# Fitting a minibinder to archaemetzincin

The most distinctive residue at this site is a glutamate set between two histidines, in the HExxH motif typical of zinc metalloproteases. The target is archaemetzincin from Candidatus Naiadarchaeales, and the binder has 63 residues, forming two helices and a short C-terminal strand. All structures and effects on binding here are computed predictions, not laboratory measurements.

Target: MRLKISLIPASFSIENRDAALGKIADYLETYLQENGIEANIEIKEEVKLPTGLIKKLKHSTVITDDESALEFIEGLQIDGQKFAITQYKMSDEVSPKVIGISSPGRPALLISWESLGKENDLDKICIRAAKEIMHELGHNLGIIEHHTWGYECAMVETEDNLGNFSPENIDKKTYKFCQDCREKLKIPQQ

Starting binder: MLEFKDFTKKQKKDVEFLRKLKASAEEDLDNENYKSPFTEEKDYKEYKRKRKEYYKLKGIPYI

In silico complex, binder last:
């Protein structure tokens, strides 16, 4: 499998943004290659999310309309897979925290940088971002359901068996798809 | 894809439960950690089943 990937900062203007994007691209290329996916990754110029997608809550600024956000990213005049990163947190009608959004058969995903924790080690956050991108890519490529917490697959859920979450839960996940997922994705077994 | 008005009475009740739980957690949106209100796995599994059913009814791929 070979992908053309545009890595897109979408309302993403953190300190050290360019270094973060470079690290994410490098980790993602390695993770894709280890899953038998060849990739050409190009870092794009920042786009601004429409102000109508961004809502101020009491203590945060969030994106709450997943479909409109994906439609915006998908509609950009950019070829290939559109991997977008925003600084904003995300929620929807029933979930207060959404780390990433994607949809089967669509060439667009969006992840939240500020949901990945507050770390002084930039590599650690960039690894979390690359792992979440691998997870959302699995959804875009047709894997709908998650594995239960603790399972060795990129498609494992991040909430524990009681529903607790921390960004450190992502550190315990693999970026590798398991045998069953590799079969569904039609990528090489290991 | 269904709108909320087209949900069954049971489905509407489940969505209202999910909305209430989300609203009670909303103050934690600035917190990177989330401490769940569930102390038993069976209660979390039932919540998760209701949440997945909502996404399935809406045609959202988070199942």
């Amino acid at each position: 499998m070979r992908l053309k990937i545009s890595l897109i900062p979408a309302s993403f203007s953190i300190e050290n943004r360019d270094a973060a994007l470079g690290k994410i691209a490098d980790y993602l290329e390695t993770y894709l290659q280890e899953n038998g996916i060849e990739a050409n990754i190009e870092i794009k110029e920042e786009v601004k999310l429409p102000t109508g997608l961004i809502k101020k809550l009491k203590h945060s600024t969030v994106i709450t309309d997943d479909e409109s956000a994906l439609e915006f990213i998908e509609g950009l005049q950019i070829d290939g897979q559109k991997f977008a990163i925003t600084q904003y947190k995300m929620s929807d009608e029933v979930s207060p925290k959404v780390i990433g959004i994607s949809s089967p058969g669509r060439p667009a995903l969006l992840i939240s940088w500020e949901s990945l924790g507050k770390e002084n080690d930039l590599d650690k956050i960039c690894i979390r971002a690359a792992k979440e991108i691998m997870h959302e890519l699995g959804h875009n490529l047709g894997i709908i359901e998650h594995h239960t917490w603790g399972y060795e697959c990129a498609m494992v859920e991040t909430e524990d068996n009681l529903g607790n979450f921390s960004p450190e839960n992502i550190d315990k996940k693999t970026y590798k798809f398991c045998q069953d997922c590799r079969e569904k994705l039609k990528i090489p077994q290991q | 894809m269904l709108e909320f008005k087209d949900f069954t009475k049971k489905q509407k009740k489940d969505v209202e439960f999910l909305r209430k739980l989300k609203a009670s957690a909303e103050e934690d949106l600035d917190n990177e950690n989330y401490k769940s209100p569930f102390t038993e796995e069976k209660d979390y599994k039932e919540y998760k089943r209701k949440r997945k059913e909502y996404y399935k009814l809406k045609g959202i791929p988070y199942i």

Each step mutates the incumbent, meaning the best binder design so far.

## Step 1: K9P and P61M

Binder K9, in helix 1, has no lasting target contact, while strand residue P61 rests on target S103 and P104. The pair ties with the incumbent in silico and is dropped. M61 forms a backbone hydrogen bond with target S102 and contacts P104, H139 and I144. Unlike proline, methionine has an amide NH to donate, but no net benefit appears here.

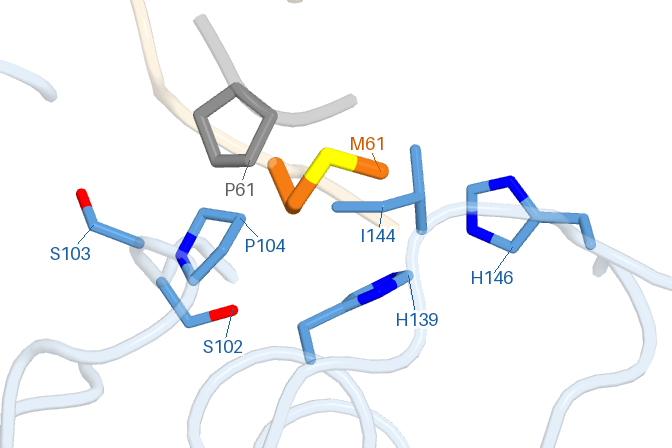
P61M near target S102, P104 and H139, with the old side chain gray, the new one orange and target residues blue. These views use one predicted model apiece and draw its polar contacts as dashes; the text goes by what most predictions agree on, which may be fewer bonds.

## Step 2: L21V

Binder L21 sits in helix 1 without a consistent target partner. The variant outperforms the incumbent in silico and replaces it. Valine finds no partner either, and some packing on target P96 and E93 disappears elsewhere, so the contacts do not explain the gain.

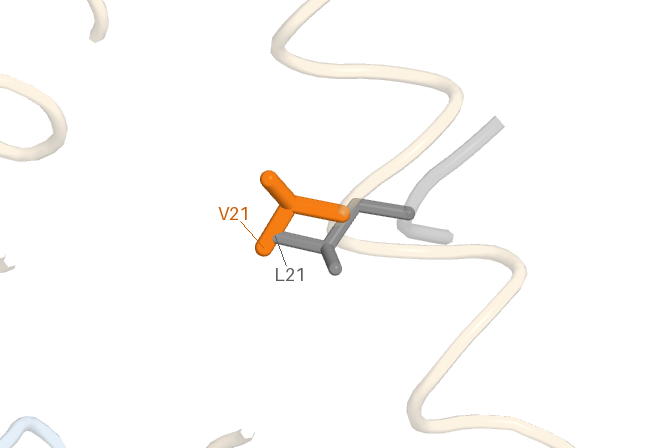
L21V, with no target residue near enough to draw.

## Step 3: D30E and E32F

Binder D30, late in helix 1, grazes target K118. Loop residue E32 forms salt bridges with target K89 and K118. In silico the result is a draw, so the incumbent stays. E30 remains peripheral, while F32 lies against target E114, G117 and K118. Aromatic packing may offset the lost charge pairing.

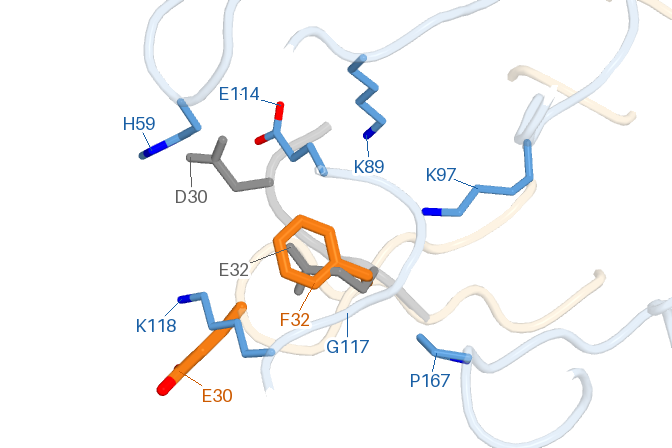
E32F and D30E, with target K89, E114, G117 and K118.

## Step 4: L18Y, E32D and Y44V

In helix 1, binder L18 contacts target V94. E32 pairs with the target lysines, and Y44 in helix 2 hydrogen-bonds to target E159. This combination underperforms in silico. Y18 still meets V94, D32 keeps only the K89 bridge, and V44 retains packing on target N161 to G163 but loses the E159 bond. The missing polar contacts are plausible culprits, though none is isolated.

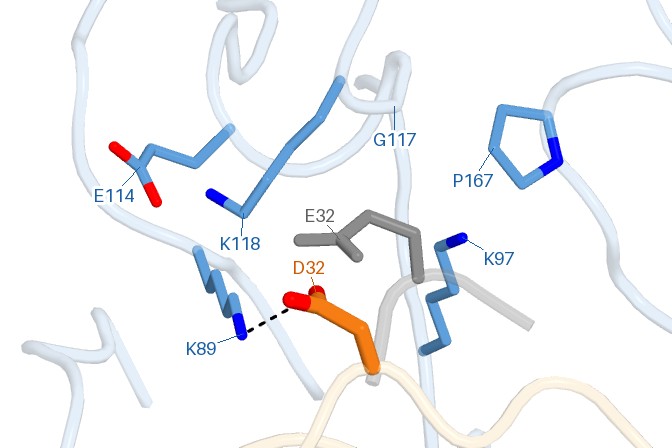
E32D beside target K89, K97 and K118.

## Step 5: E41K and Y44L

Both helix 2 residues lean on target N161, and Y44 also reaches E159, L162 and G163. The variant matches the incumbent in silico and is set aside. K41 loses contact, L44 only brushes N161, and the binder shifts, gaining helix 1 packing on target L57, E93 and P96. That may compensate for losing the tyrosine.

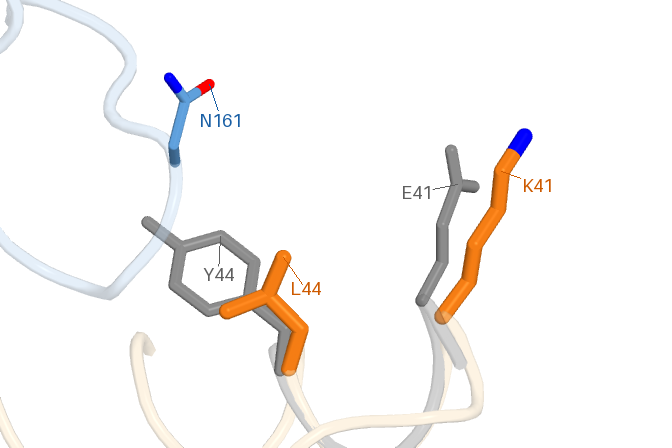
Y44L and E41K near target N161, with the old binder overlaid on the new pose.

## Step 6: N33I and Y47R

Binder loop residue N33 contacts target S166, and Y47 in helix 2 skims target V94 and P96. The pair underperforms by a wide margin in silico. The binder cannot be placed reliably, leaving no new contacts to interpret. Perhaps arginine is unwelcome beside that nonpolar patch, or either mutation disturbs the binder's fold.

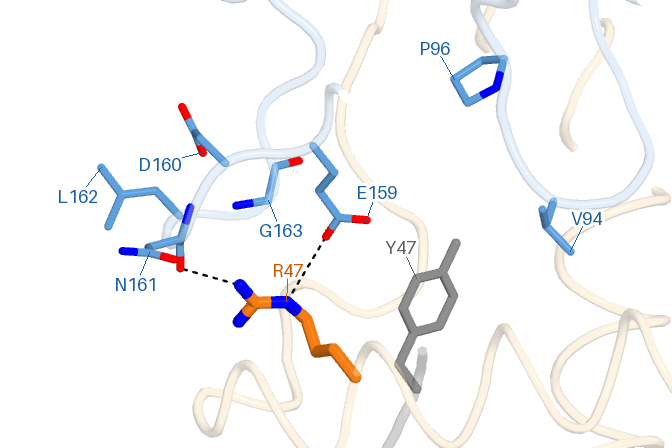
Y47R, with target V94, P96 and E159 through G163.

## Step 7: L29I, E32D and I63S

Binder L29, in helix 1, lightly touches target S60 and K89. E32 bridges target K89 and K118, and terminal I63 rests on target V98. Together the mutations outperform the incumbent in silico, and all are carried forward.

I29 packs against target P96 and hydrogen-bonds through its backbone to K89, while neighboring binder D30 gains contacts with target L57 and K58. D32 keeps the K89 bridge, and S63 grazes target H146. A better-seated end of helix 1 is a reasonable explanation, but the credit belongs to the set.

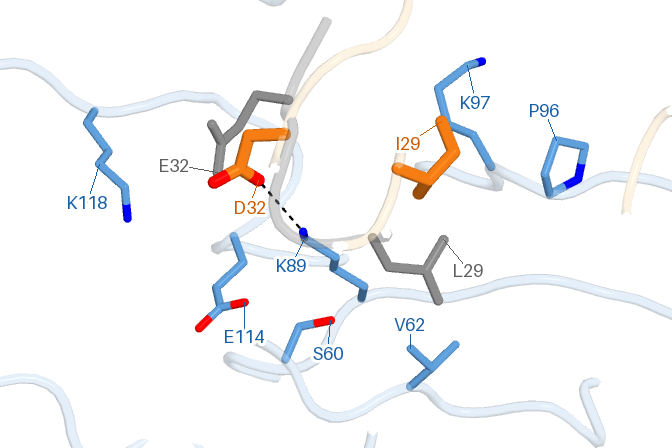
E32D and L29I among target S60, K89, P96 and K118.

## Step 8: L18I, R19N and D30N

Along helix 1, L18 touches target V94, R19 forms a salt bridge with target E93, and D30 hydrogen-bonds to target K58, H59, S60 and K89. In silico, the triple mutant underperforms. I18 preserves its packing, but N19 loses the bridge and N30 keeps only a bond to S60. Replacing charged groups with neutral amides probably costs useful interactions at one or both positions.

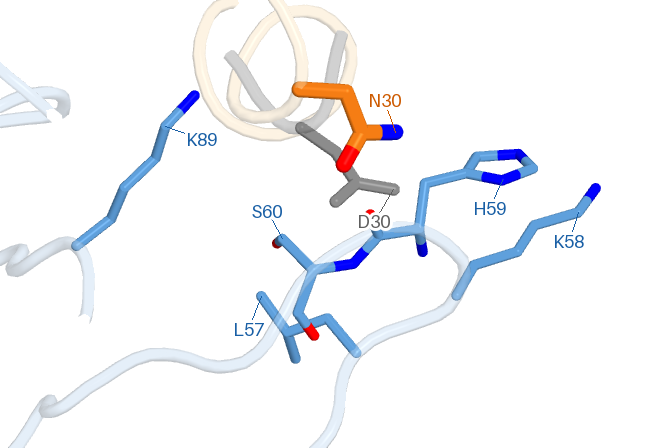
D30N beside target L57 through S60 and K89.

## Step 9: P61M

Binder P61 now lies against target S103, P104 and H139. Tried alone, the mutation comes out level in silico and is not kept. M61 again pairs with the backbone of target S102, but binder Y62 loses its backbone bond to target I144. The strand seems to trade one attachment for another.

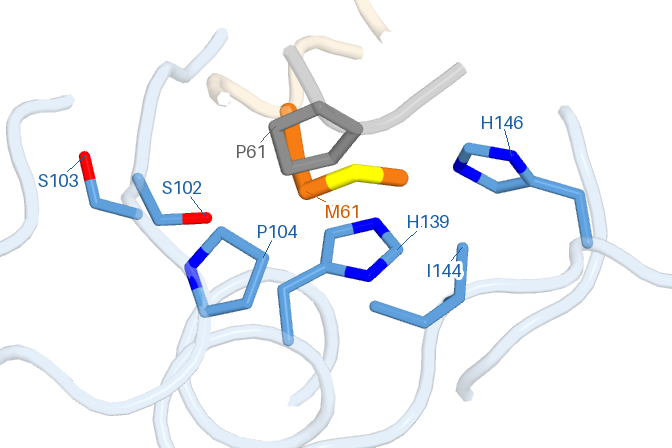
P61M with target S102, P104, H139 and I144.

## Step 10: K22R

From helix 1, K22 hydrogen-bonds to the backbone of target D92 and lies across V94, S95 and P96. Arginine underperforms lysine in silico. It keeps those contacts and adds target S91 and E93, yet binder Y54 loses packing on E93 and Y62 releases target I144. The bulkier guanidinium may unsettle the wider interface despite the local gains.

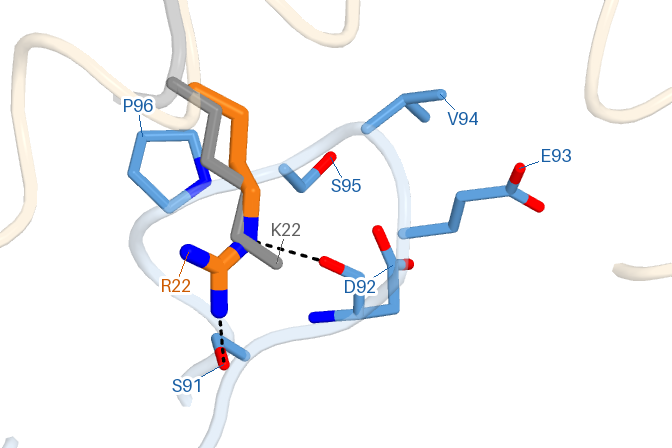
K22R against target S91 through P96.

## Step 11: P61M and Y62P

In the strand, P61 contacts target S103, P104 and H139, while Y62 pairs with the backbone of target I144 and touches E145. The double mutant outperforms in silico and becomes the incumbent.

M61 bonds to the backbone of target S102, and P62 packs against target V98 and I101. Binder S63 now pairs with target I99 and G100 and hydrogen-bonds to H135 and E136, the motif's glutamate. Binder K58 and I60 engage target E67.

Since P61M alone is neutral on the same incumbent, Y62P makes the difference, although it may need its neighbor changed. Proline plausibly steers the tail along target I99 to S102.

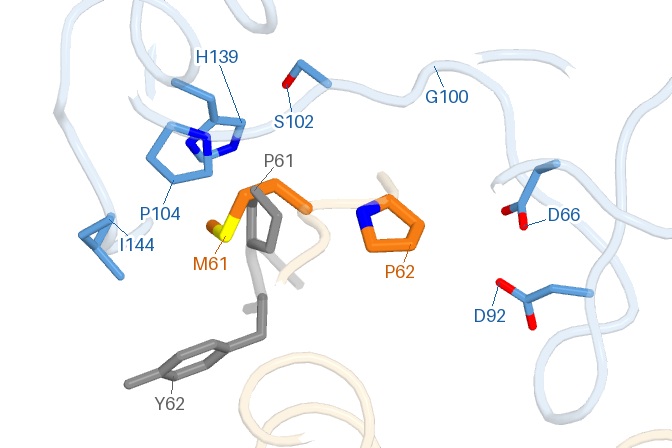
P61M and Y62P with target G100, S102, P104, H139 and I144.

## Step 12: D32S and Y54V

Binder D32 now bridges target K89 and K118. Y54, in helix 2, hydrogen-bonds to target E93 and covers V94. The result underperforms the incumbent in silico. S32 bonds to the backbone of target E114 and touches S115, while V54 has no persistent contact. Lost charge pairing, the shorter reach of valine, or both could be responsible.

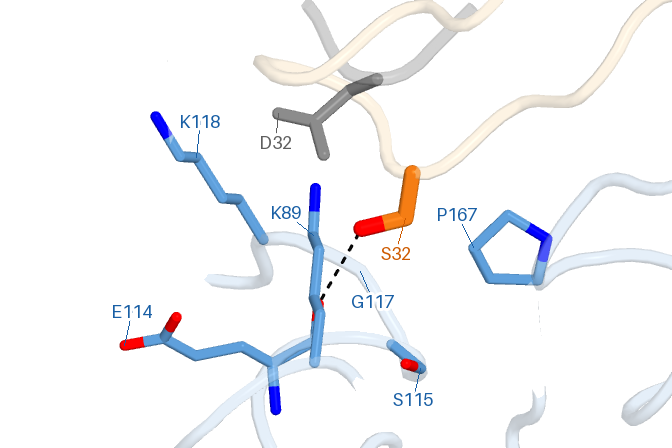
D32S near target K89, E114, S115 and K118.

## Step 13: I29A, D32E and S63I

Binder I29 rests on target P96 and K97, D32 pairs with both target lysines, and S63 bonds to target I99, G100, H135 and E136. In silico this set underperforms. A29 loses contact, and E32 bridges only to K118. I63 packs against target I99, G100 and T158 but gives up the bonds to H135 and E136, as might be expected without a hydroxyl. Any of these losses may contribute.

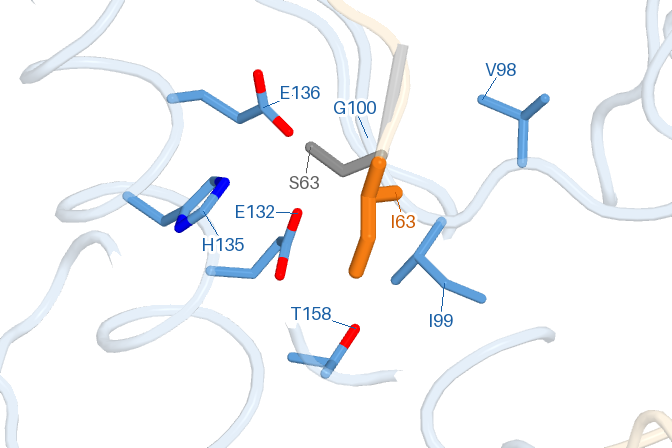
S63I among target I99, G100, H135, E136 and T158.

## Step 14: I29N, Y54H and S63K

Going in, I29 contacts target K89, P96 and K97, Y54 holds target E93 and V94, and S63 reaches the target's motif. The variant underperforms in silico. The pose shifts, with N29 making only glancing contact and H54 keeping just V94. K63 forms salt bridges with target D66, E67 and D92, which apparently do not repay the lost packing and hydrogen bonds.

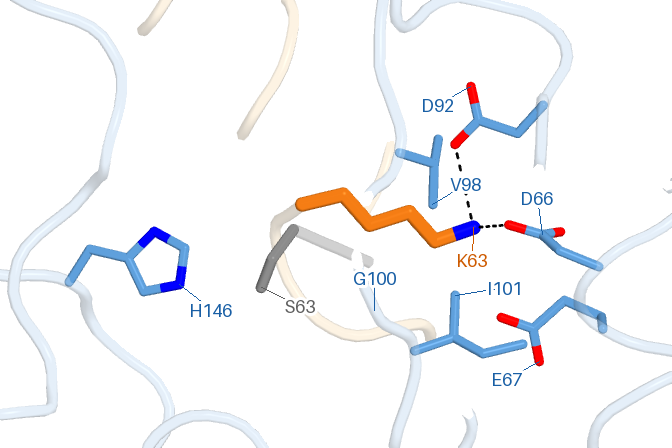
S63K with target D66, E67, D92, V98 and I101.

## Step 15: D28S

Binder D28, in helix 1, makes no sustained target contact. Serine performs about equally in silico, so aspartate stays. The S28 backbone bonds to target K97, while nearby contacts are both gained and lost, possibly cancelling out.

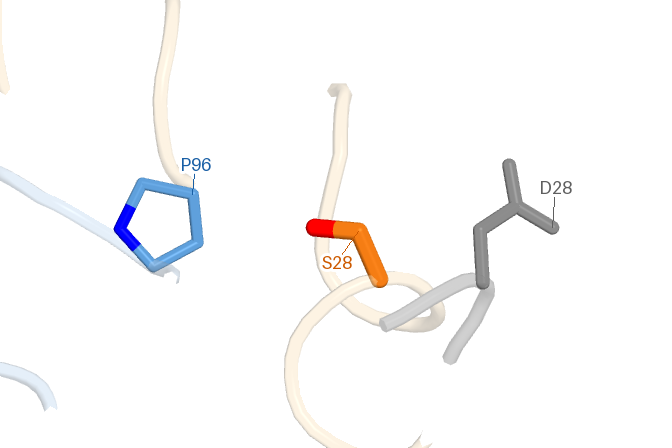
D28S near target P96.

## Step 16: M61E

Binder M61 pairs with the backbone of target S102 and touches P104, H139 and I144. The mutation makes no clear difference in silico and is not adopted. E61 keeps all but the I144 contact, suggesting that backbone pairing matters more here than a hydrophobic side chain.

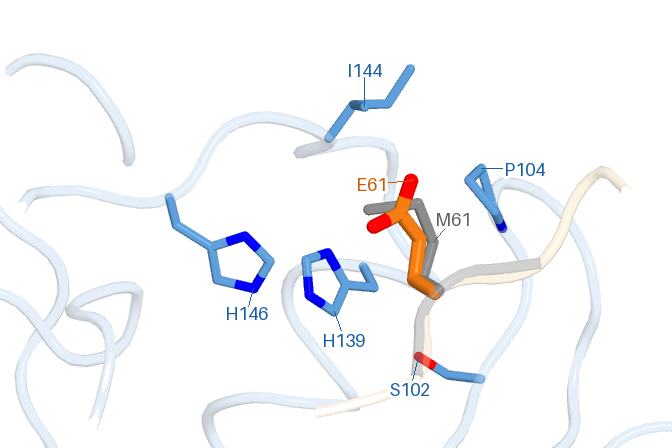
M61E beside target S102, P104, H139 and I144.

## The resulting design

The best design comes from step 11 and carries L21V, L29I, E32D, P61M, Y62P and I63S. It far outperforms the start in silico, with a confidently predicted interface.

Final binder: MLEFKDFTKKQKKDVEFLRKVKASAEEDIDNDNYKSPFTEEKDYKEYKRKRKEYYKLKGIMPS

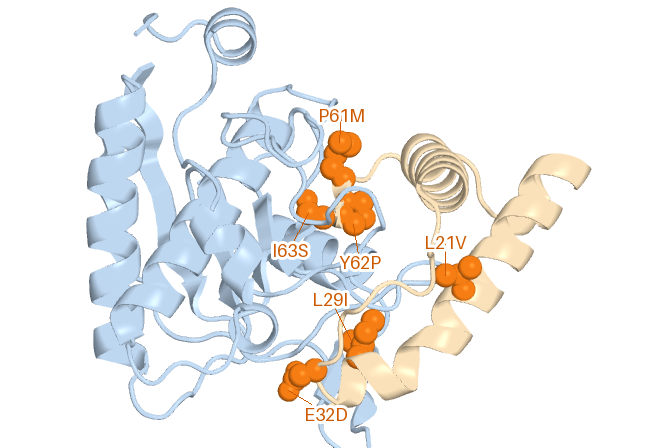
The final complex, with the target pale blue, the binder pale orange and side chains changed from the start as orange spheres.

## What this target wants

On helix 1 and the following loop, the predictions favor nonpolar packing on target V94 and P96, supplied by binder L18, A25 and I29, with lysine rather than arginine at 22. Charged residues complete this face: R19 for target E93, D30 for the target loop around H59 and S60, and D32 for target K89 and K118. Valine is preferred to leucine at 21, for unclear reasons.

On helix 2, the favored design sets Y54 and Y55 against target D92 to S95, and basic K48, R51 and K58 against target E157, E159 and E67. In the tail, the predictions favor backbone pairing at 61, where methionine and glutamate both serve, proline at 62, and a small hydroxyl side chain at 63 facing target H135 and E136.

Many of these preferences rest on grouped mutations or modelled contacts alone. With that caveat, the predictions argue against neutralizing binder 19 and 30, shrinking 29 or 54, enlarging 63 once the tail is seated, and especially combining N33I with Y47R.